# Reviewing a nanobody against a bacterial RelE/ParE family toxin

The nanobody covers a surface made of a helix, a stretch of loops and helical turn presenting proline, phenylalanine and methionine, and the edge of a β-strand. This surface belongs to a RelE/ParE family toxin from a bacterial type II toxin-antitoxin system. All structures and binding effects described here are computed, and none is measured.

Target sequence: MIPLTNRFTVAYLVNFRVDLETIPDQARQEIRRTMHQISEAVTTVPAASPFWSSMKESLLQIDVEGWRVVYRIDVARQQIAVVELHQLRK

Starting nanobody: QVQLQESGGGSVQAGGSLKLSCAASGRTSGLEDMGWFRQAPGQDREFVATITRGGSTDYADSVKGRFTISRDNAKNTGYLQMNSLKPEDTAVYYCAAYDELDEVLNRAALYWGQGTQVTVSS

Residues are numbered sequentially along each chain, without an antibody numbering scheme. At the start, binder framework residues F37, F47 and W112 cover a patch formed by target A41, T44, V45, P46 and F51. CDR2 meets target P50 and F51, while CDR3 lies over target S54 and M55 and pairs with the strand at L59 and Q61.

## Round 1: N106->A/A109->S

In CDR3, binder N106 hydrogen-bonds to target S58 and the backbones of E57 and L59, while A109 only grazes target L60 and Q61. The pair is computed to be strongly unfavorable. No reliable bound structure emerges, so neither mutation can be singled out, and the starting design stays.

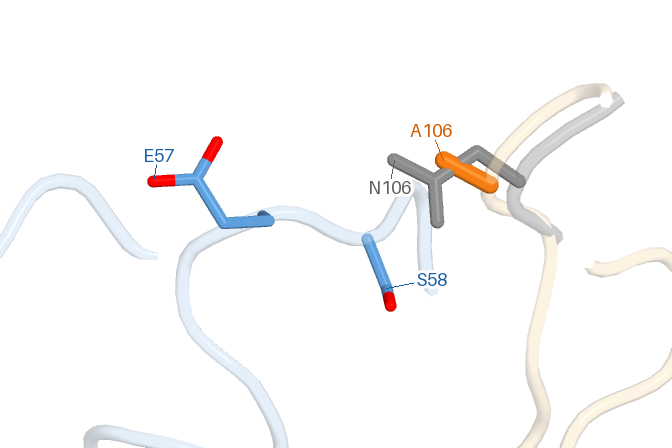
N106->A beside target E57 and S58, with the old side chain gray, the new one orange and target residues blue. The close-ups each come from a single predicted structure, whose polar contacts are dashed; the text follows the consensus of the predictions, so the two can differ.

## Round 2: D33->E/M34->N

Binder D33, in CDR1, brushes target P50, F51 and S53, and its neighbor M34 has no consistent target contact. The predicted effect is strongly negative, and the complex cannot be modelled with confidence. M34 may help fill the nanobody's core, where a polar asparagine would fit poorly, but its effect is not isolated.

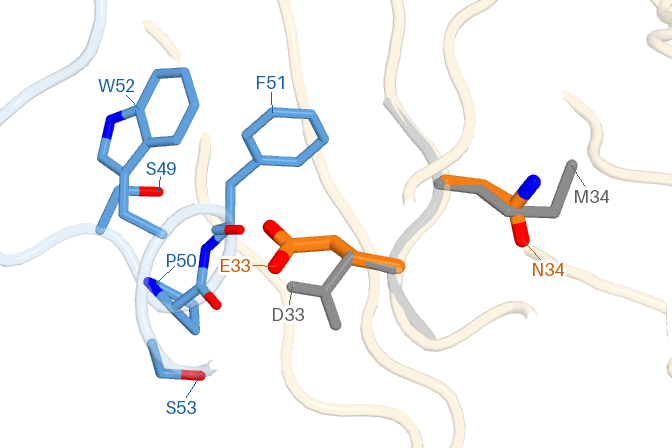
D33->E/M34->N laid onto the earlier design's pose, with target S49, P50, F51, W52 and S53.

## Round 3: A109->V/L110->F

Both CDR3 residues grow: A109, at the fringe of target L60 and Q61, and L110, which rests on target M55. The calculation heavily disfavors the pair and finds no dependable placement for the binder. Crowding beside the target strand is a possible cause.

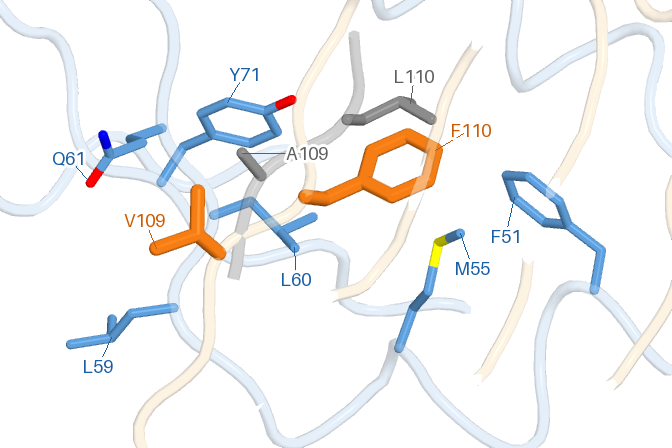
A109->V/L110->F with target F51, M55, L59, L60, Q61 and Y71.

## Round 4: D33->T

Binder D33, in marginal contact with target P50, F51 and S53, now changes alone. The variant is predicted to bind more tightly and becomes the best design so far. T33 packs against target F51, and a neutral side chain with a methyl group probably suits that ring better than a carboxylate does. D33->T is carried forward.

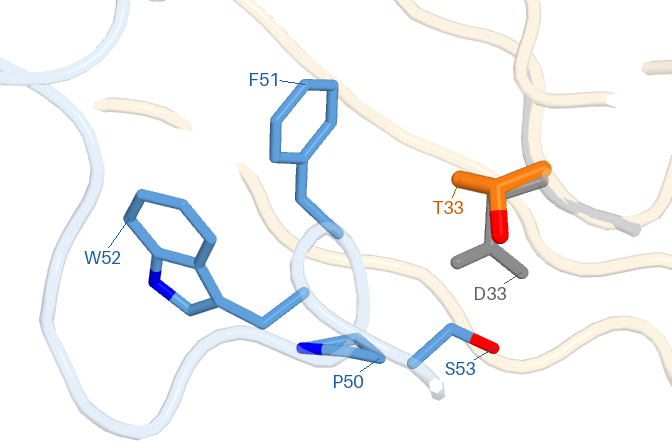
D33->T with target P50, F51, W52 and S53.

## Round 5: Y98->H

Binder Y98, in CDR3, lies against target S54, M55 and L60 and hydrogen-bonds to S54 and S58. The variant is predicted to bind much more weakly. Histidine keeps only the M55 contact, and a salt bridge from binder D44 to target R7 also disappears. The smaller, more polar ring seems unable to span the site.

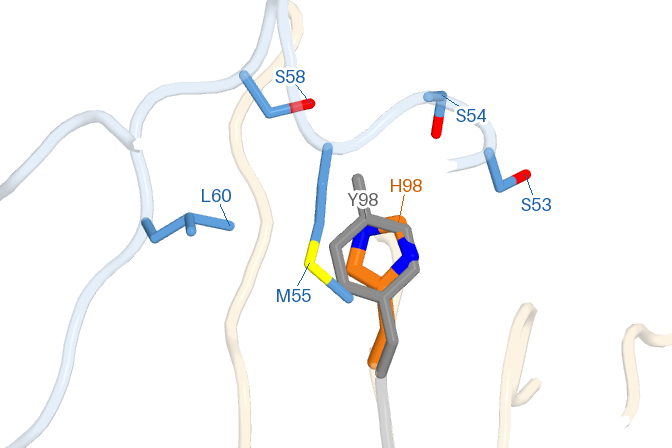
Y98->H with target S53, S54, M55, S58 and L60.

## Round 6: T57->Y

Binder T57 sits in CDR2, just within reach of target P50. Tyrosine is computed to be highly unfavorable, leaving no trustworthy model of the complex. The faint original contact does not explain this, though the ring may be too bulky here.

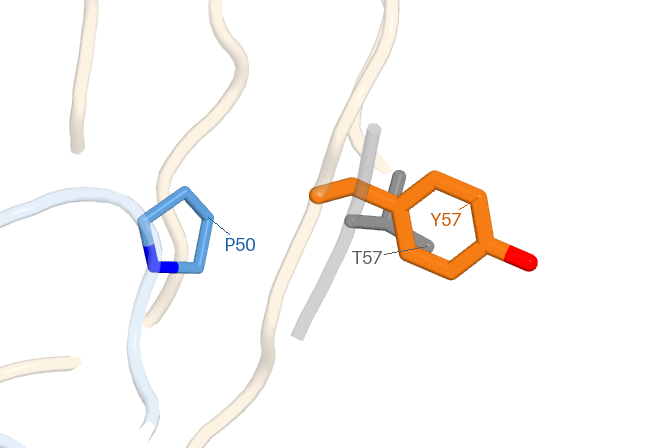
T57->Y with target P50.

## Round 7: D58->E

In CDR2, D58 hydrogen-bonds to target S49 and leans on P50. The predicted effect of lengthening it is strongly negative. E58 touches target P46 as well as P50 but loses the bond to S49. Since the charge is unchanged, the extra methylene probably puts the carboxylate in a poor position.

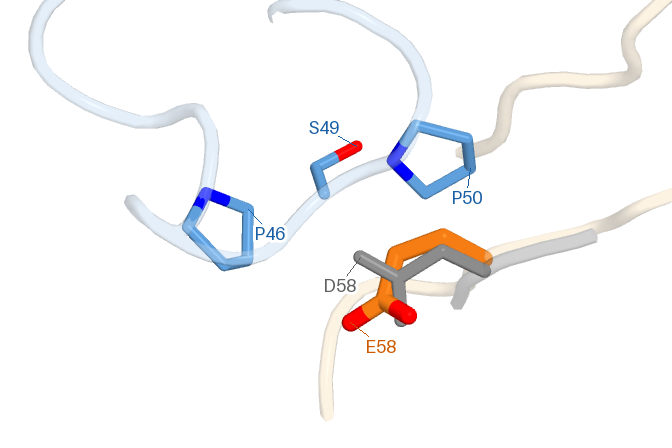
D58->E with target P46, S49 and P50.

## Round 8: T52->Y/Y98->K

Binder T52, in CDR2, rests on target P50, while Y98 spans target S54, M55, S58 and L60. The combination is strongly disfavored by the calculation. Y52 hardly reaches P50, and K98 holds only M55 and the S54 backbone. Binder T50 also leaves target F51. Packing thins at both sites, so either mutation could contribute.

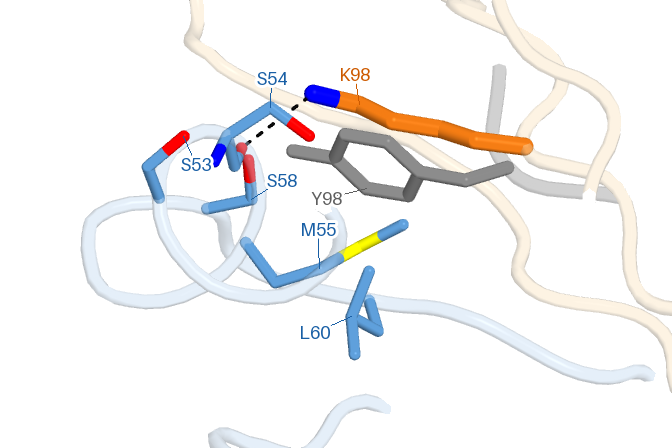
Y98->K with target S53, S54, M55, S58 and L60.

## Round 9: T50->V

Binder T50, a CDR2 residue against target F51, trades its hydroxyl for a methyl group. This design is predicted to bind more weakly. V50 touches both P50 and F51, and binder D58 packs against target S49, but binder L110 loses its contact with F51. The valine may disturb how its neighbors fit around that ring.

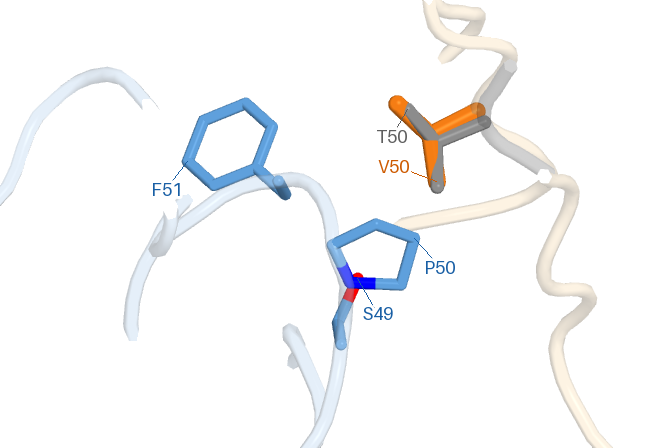
T50->V with target S49, P50 and F51.

## Round 10: A109->S

Binder A109, which skims target L60 and Q61, becomes serine on its own. The mutation is computed to be unfavorable, even though S109 hydrogen-bonds to the Q61 backbone and binder W112 reaches target I38. The new bond may not repay the cost of stripping water from the hydroxyl.

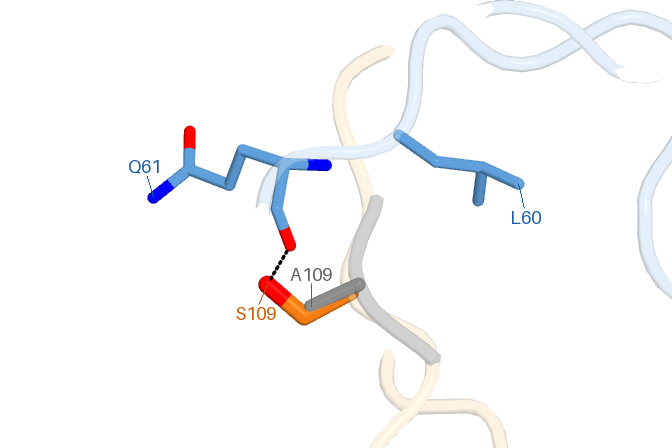
A109->S with target L60 and Q61.

## Round 11: L110->W

In the best design so far, binder L110 nestles against target F51 and M55. Tryptophan has a large negative predicted effect. It keeps both partners and adds target L60, while binder D58 gains packing with target S49. The contacts alone do not account for the result, but the indole may be too large to fit without strain.

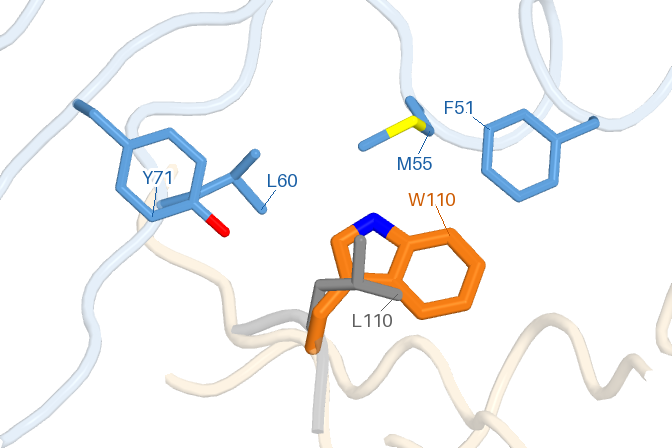
L110->W with target F51, M55, L60 and Y71.

## Round 12: D58->G/Y98->F

Both mutations remove polar groups: binder D58 bonds to target S49 beside P50, and Y98 bonds to target S54 and S58. The predicted effect is probably negative. Those hydrogen bonds vanish and G58 scarcely meets P50, although binder T50 now packs there. F98 preserves the packing on S54, M55 and L60, suggesting that the ring does much of tyrosine's work.

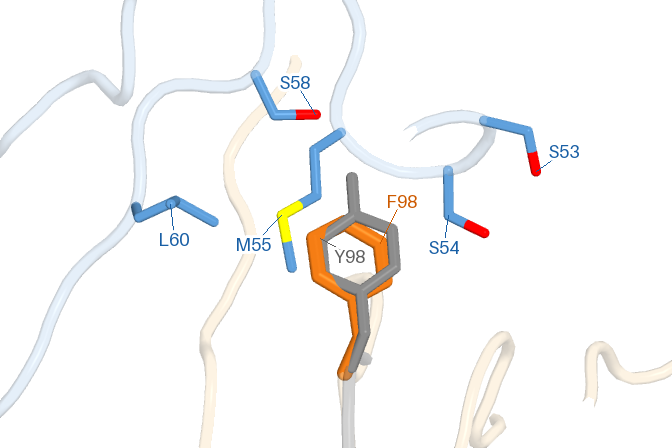
Y98->F with target S53, S54, M55, S58 and L60.

## Round 13: T57->V

Binder T57, at the margin of target P50, takes a nonpolar side chain of similar shape. Predicted binding is essentially unchanged, and threonine stays. V57 is just as peripheral, though binder W112 picks up target I38. Together with round 6, this suggests that size matters more here than the hydroxyl.

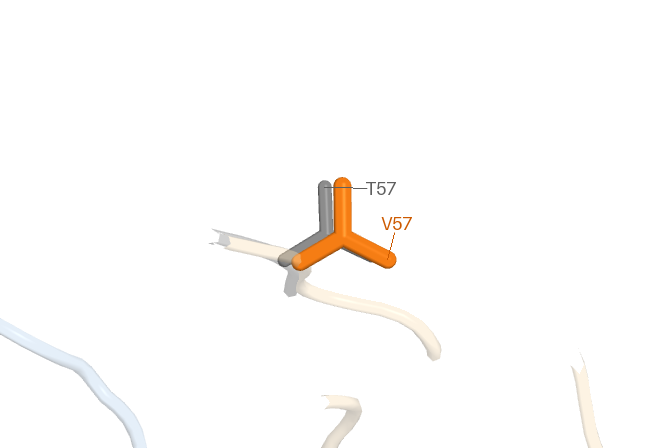
T57->V, with no target residue near enough to draw.

## Round 14: Y98->Q

A flexible amide replaces binder Y98, whose partners are target S54, M55, S58 and L60. The calculation strongly disfavors it. Q98 hydrogen-bonds to S54 and packs against S54 and M55, but misses S58 and L60. Elsewhere, binder L110 loses target F51 and binder W112 gains target I38. Polar contacts apparently cannot replace the large ring.

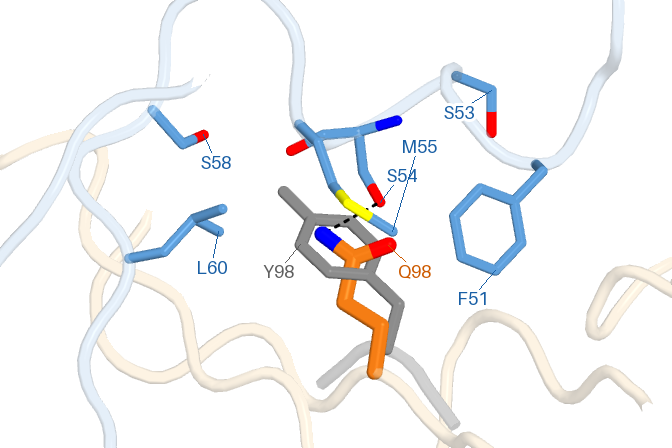
Y98->Q with target F51, S53, S54, M55, S58 and L60.

## Round 15: D58->V/A108->P

Binder D58 contacts target S49 and P50, and A108 in CDR3 pairs its backbone with target L59 and Q61. The variant is predicted to bind far more weakly, with no credible bound arrangement. Proline lacks the backbone NH used in strand pairing and valine cannot replace the bond to S49, so both are plausible causes.

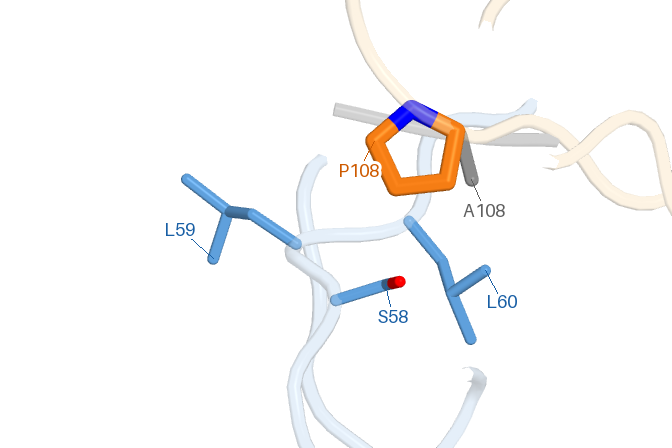
A108->P laid onto the earlier design's pose, with target S58, L59 and L60.

## Round 16: N106->S/A108->G

Both CDR3 residues shrink. In the best design so far, N106 pairs through its backbone with target L59, and A108 with L59 and Q61. The pair is computed to be favorable, and both mutations are carried forward with D33->T.

The strand pairing survives. Binder T33 gains a hydrogen bond to the target F51 backbone and binder W112 meets target I38, while binder R107 loses its bond to target Q61. Smaller side chains may let the nanobody settle better, but neither mutation can take the credit alone.

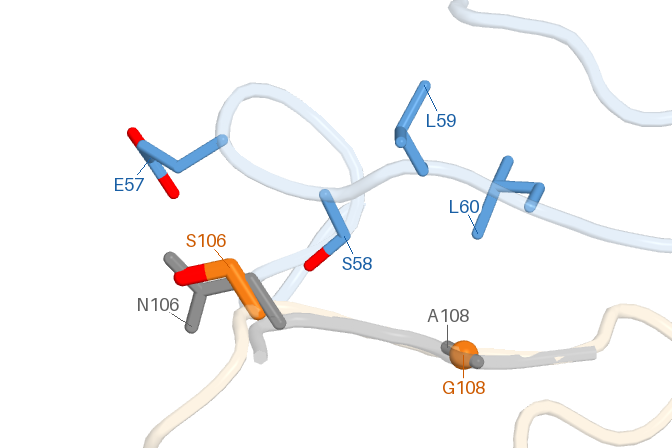
N106->S/A108->G with target E57, S58, L59 and L60.

## Round 17: A109->P

Binder A109 now follows a glycine and still only lightly touches target L60 and Q61. The predicted effect of proline is strongly negative, and the binding mode becomes uncertain. Its constrained backbone probably distorts the adjacent strand pairing.

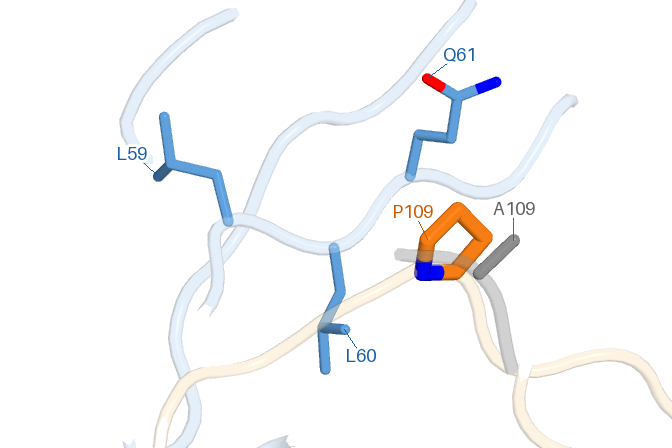
A109->P laid onto the earlier design's pose, with target L59, L60 and Q61.

## Round 18: A96->W

Binder A96, at the base of CDR3, makes glancing contact with target F51. Tryptophan is computed to be very unfavorable. W96 packs against F51, but binder T33 loses its hold on that residue and bonds to target S54 instead. Binder E46 also leaves target T44, while CDR2 gains contacts with target S49 and P50. The indole appears to displace a better arrangement.

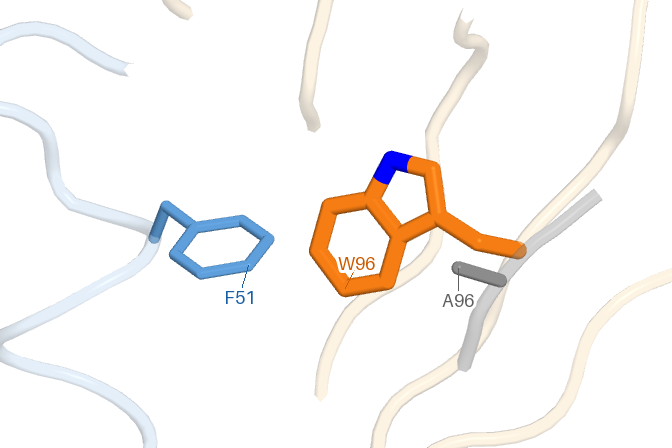
A96->W with target F51.

## Round 19: E100->Y

Binder E100, in CDR3, hydrogen-bonds to target S54. With tyrosine, the design is predicted to bind much more weakly. Y100 makes little contact with S54, binder Y98 loses its S54 bond and S53 packing, and binder T33 shifts its bond from target F51 to S54. New contacts from binder S56 to target P50 and binder R107 to target Q61 apparently cannot offset the disturbed polar network.

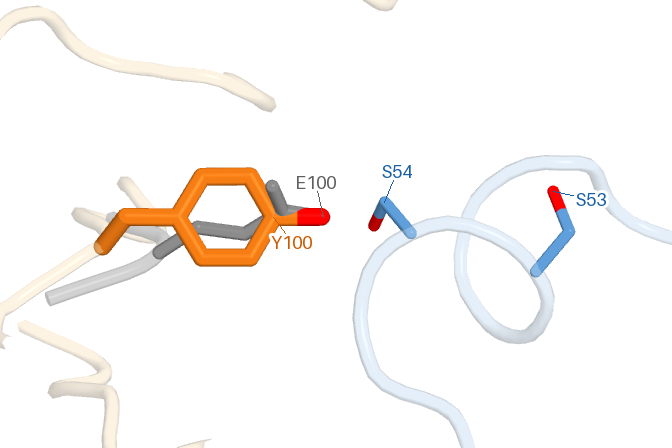
E100->Y with target S53 and S54.

## The best design and what this target wants

The best design overall comes from round 16 and carries D33->T/N106->S/A108->G. It is predicted to bind far more tightly than the start, with a confidently modelled interface.

Final sequence: QVQLQESGGGSVQAGGSLKLSCAASGRTSGLETMGWFRQAPGQDREFVATITRGGSTDYADSVKGRFTISRDNAKNTGYLQMNSLKPEDTAVYYCAAYDELDEVLSRGALYWGQGTQVTVSS

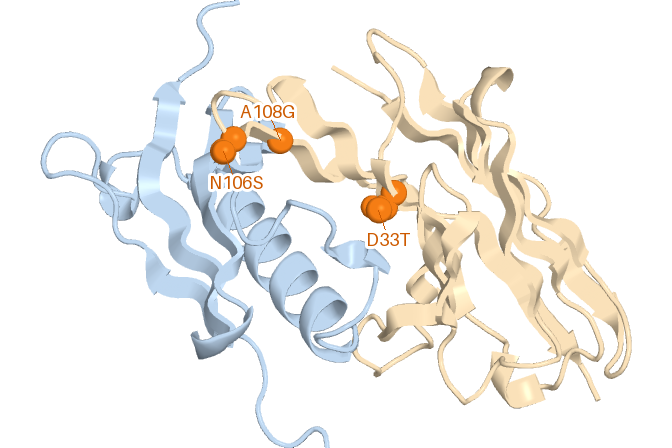
The final complex, with the target pale blue, the binder pale orange and side chains that differ from the start as orange spheres.

The predictions favor a close fit around target F51, supplied by binder T33, F37, T50 and L110. Threonine is preferred to aspartate at position 33 and to valine at 50, while tryptophan at 96 or 110 is disfavored despite adding contacts. Binder F37, F47 and W112 cover the neighboring surface from target I38 to P46, though no round tests alternatives there.

Around target S54, M55 and S58, the calculation favors tyrosine at binder position 98, offering both a ring and a hydroxyl, with glutamate at 100. Beside target S49 and P50, it favors the short aspartate at binder position 58. Position 57 accepts threonine or valine, but tyrosine is disfavored.

Along target L59 to Q61, the predictions favor backbone pairing with small binder residues: serine at 106 together with glycine at 108, followed by alanine at 109. They argue against proline in this segment, added bulk beside it, and trusting a mutation simply because it makes a new contact.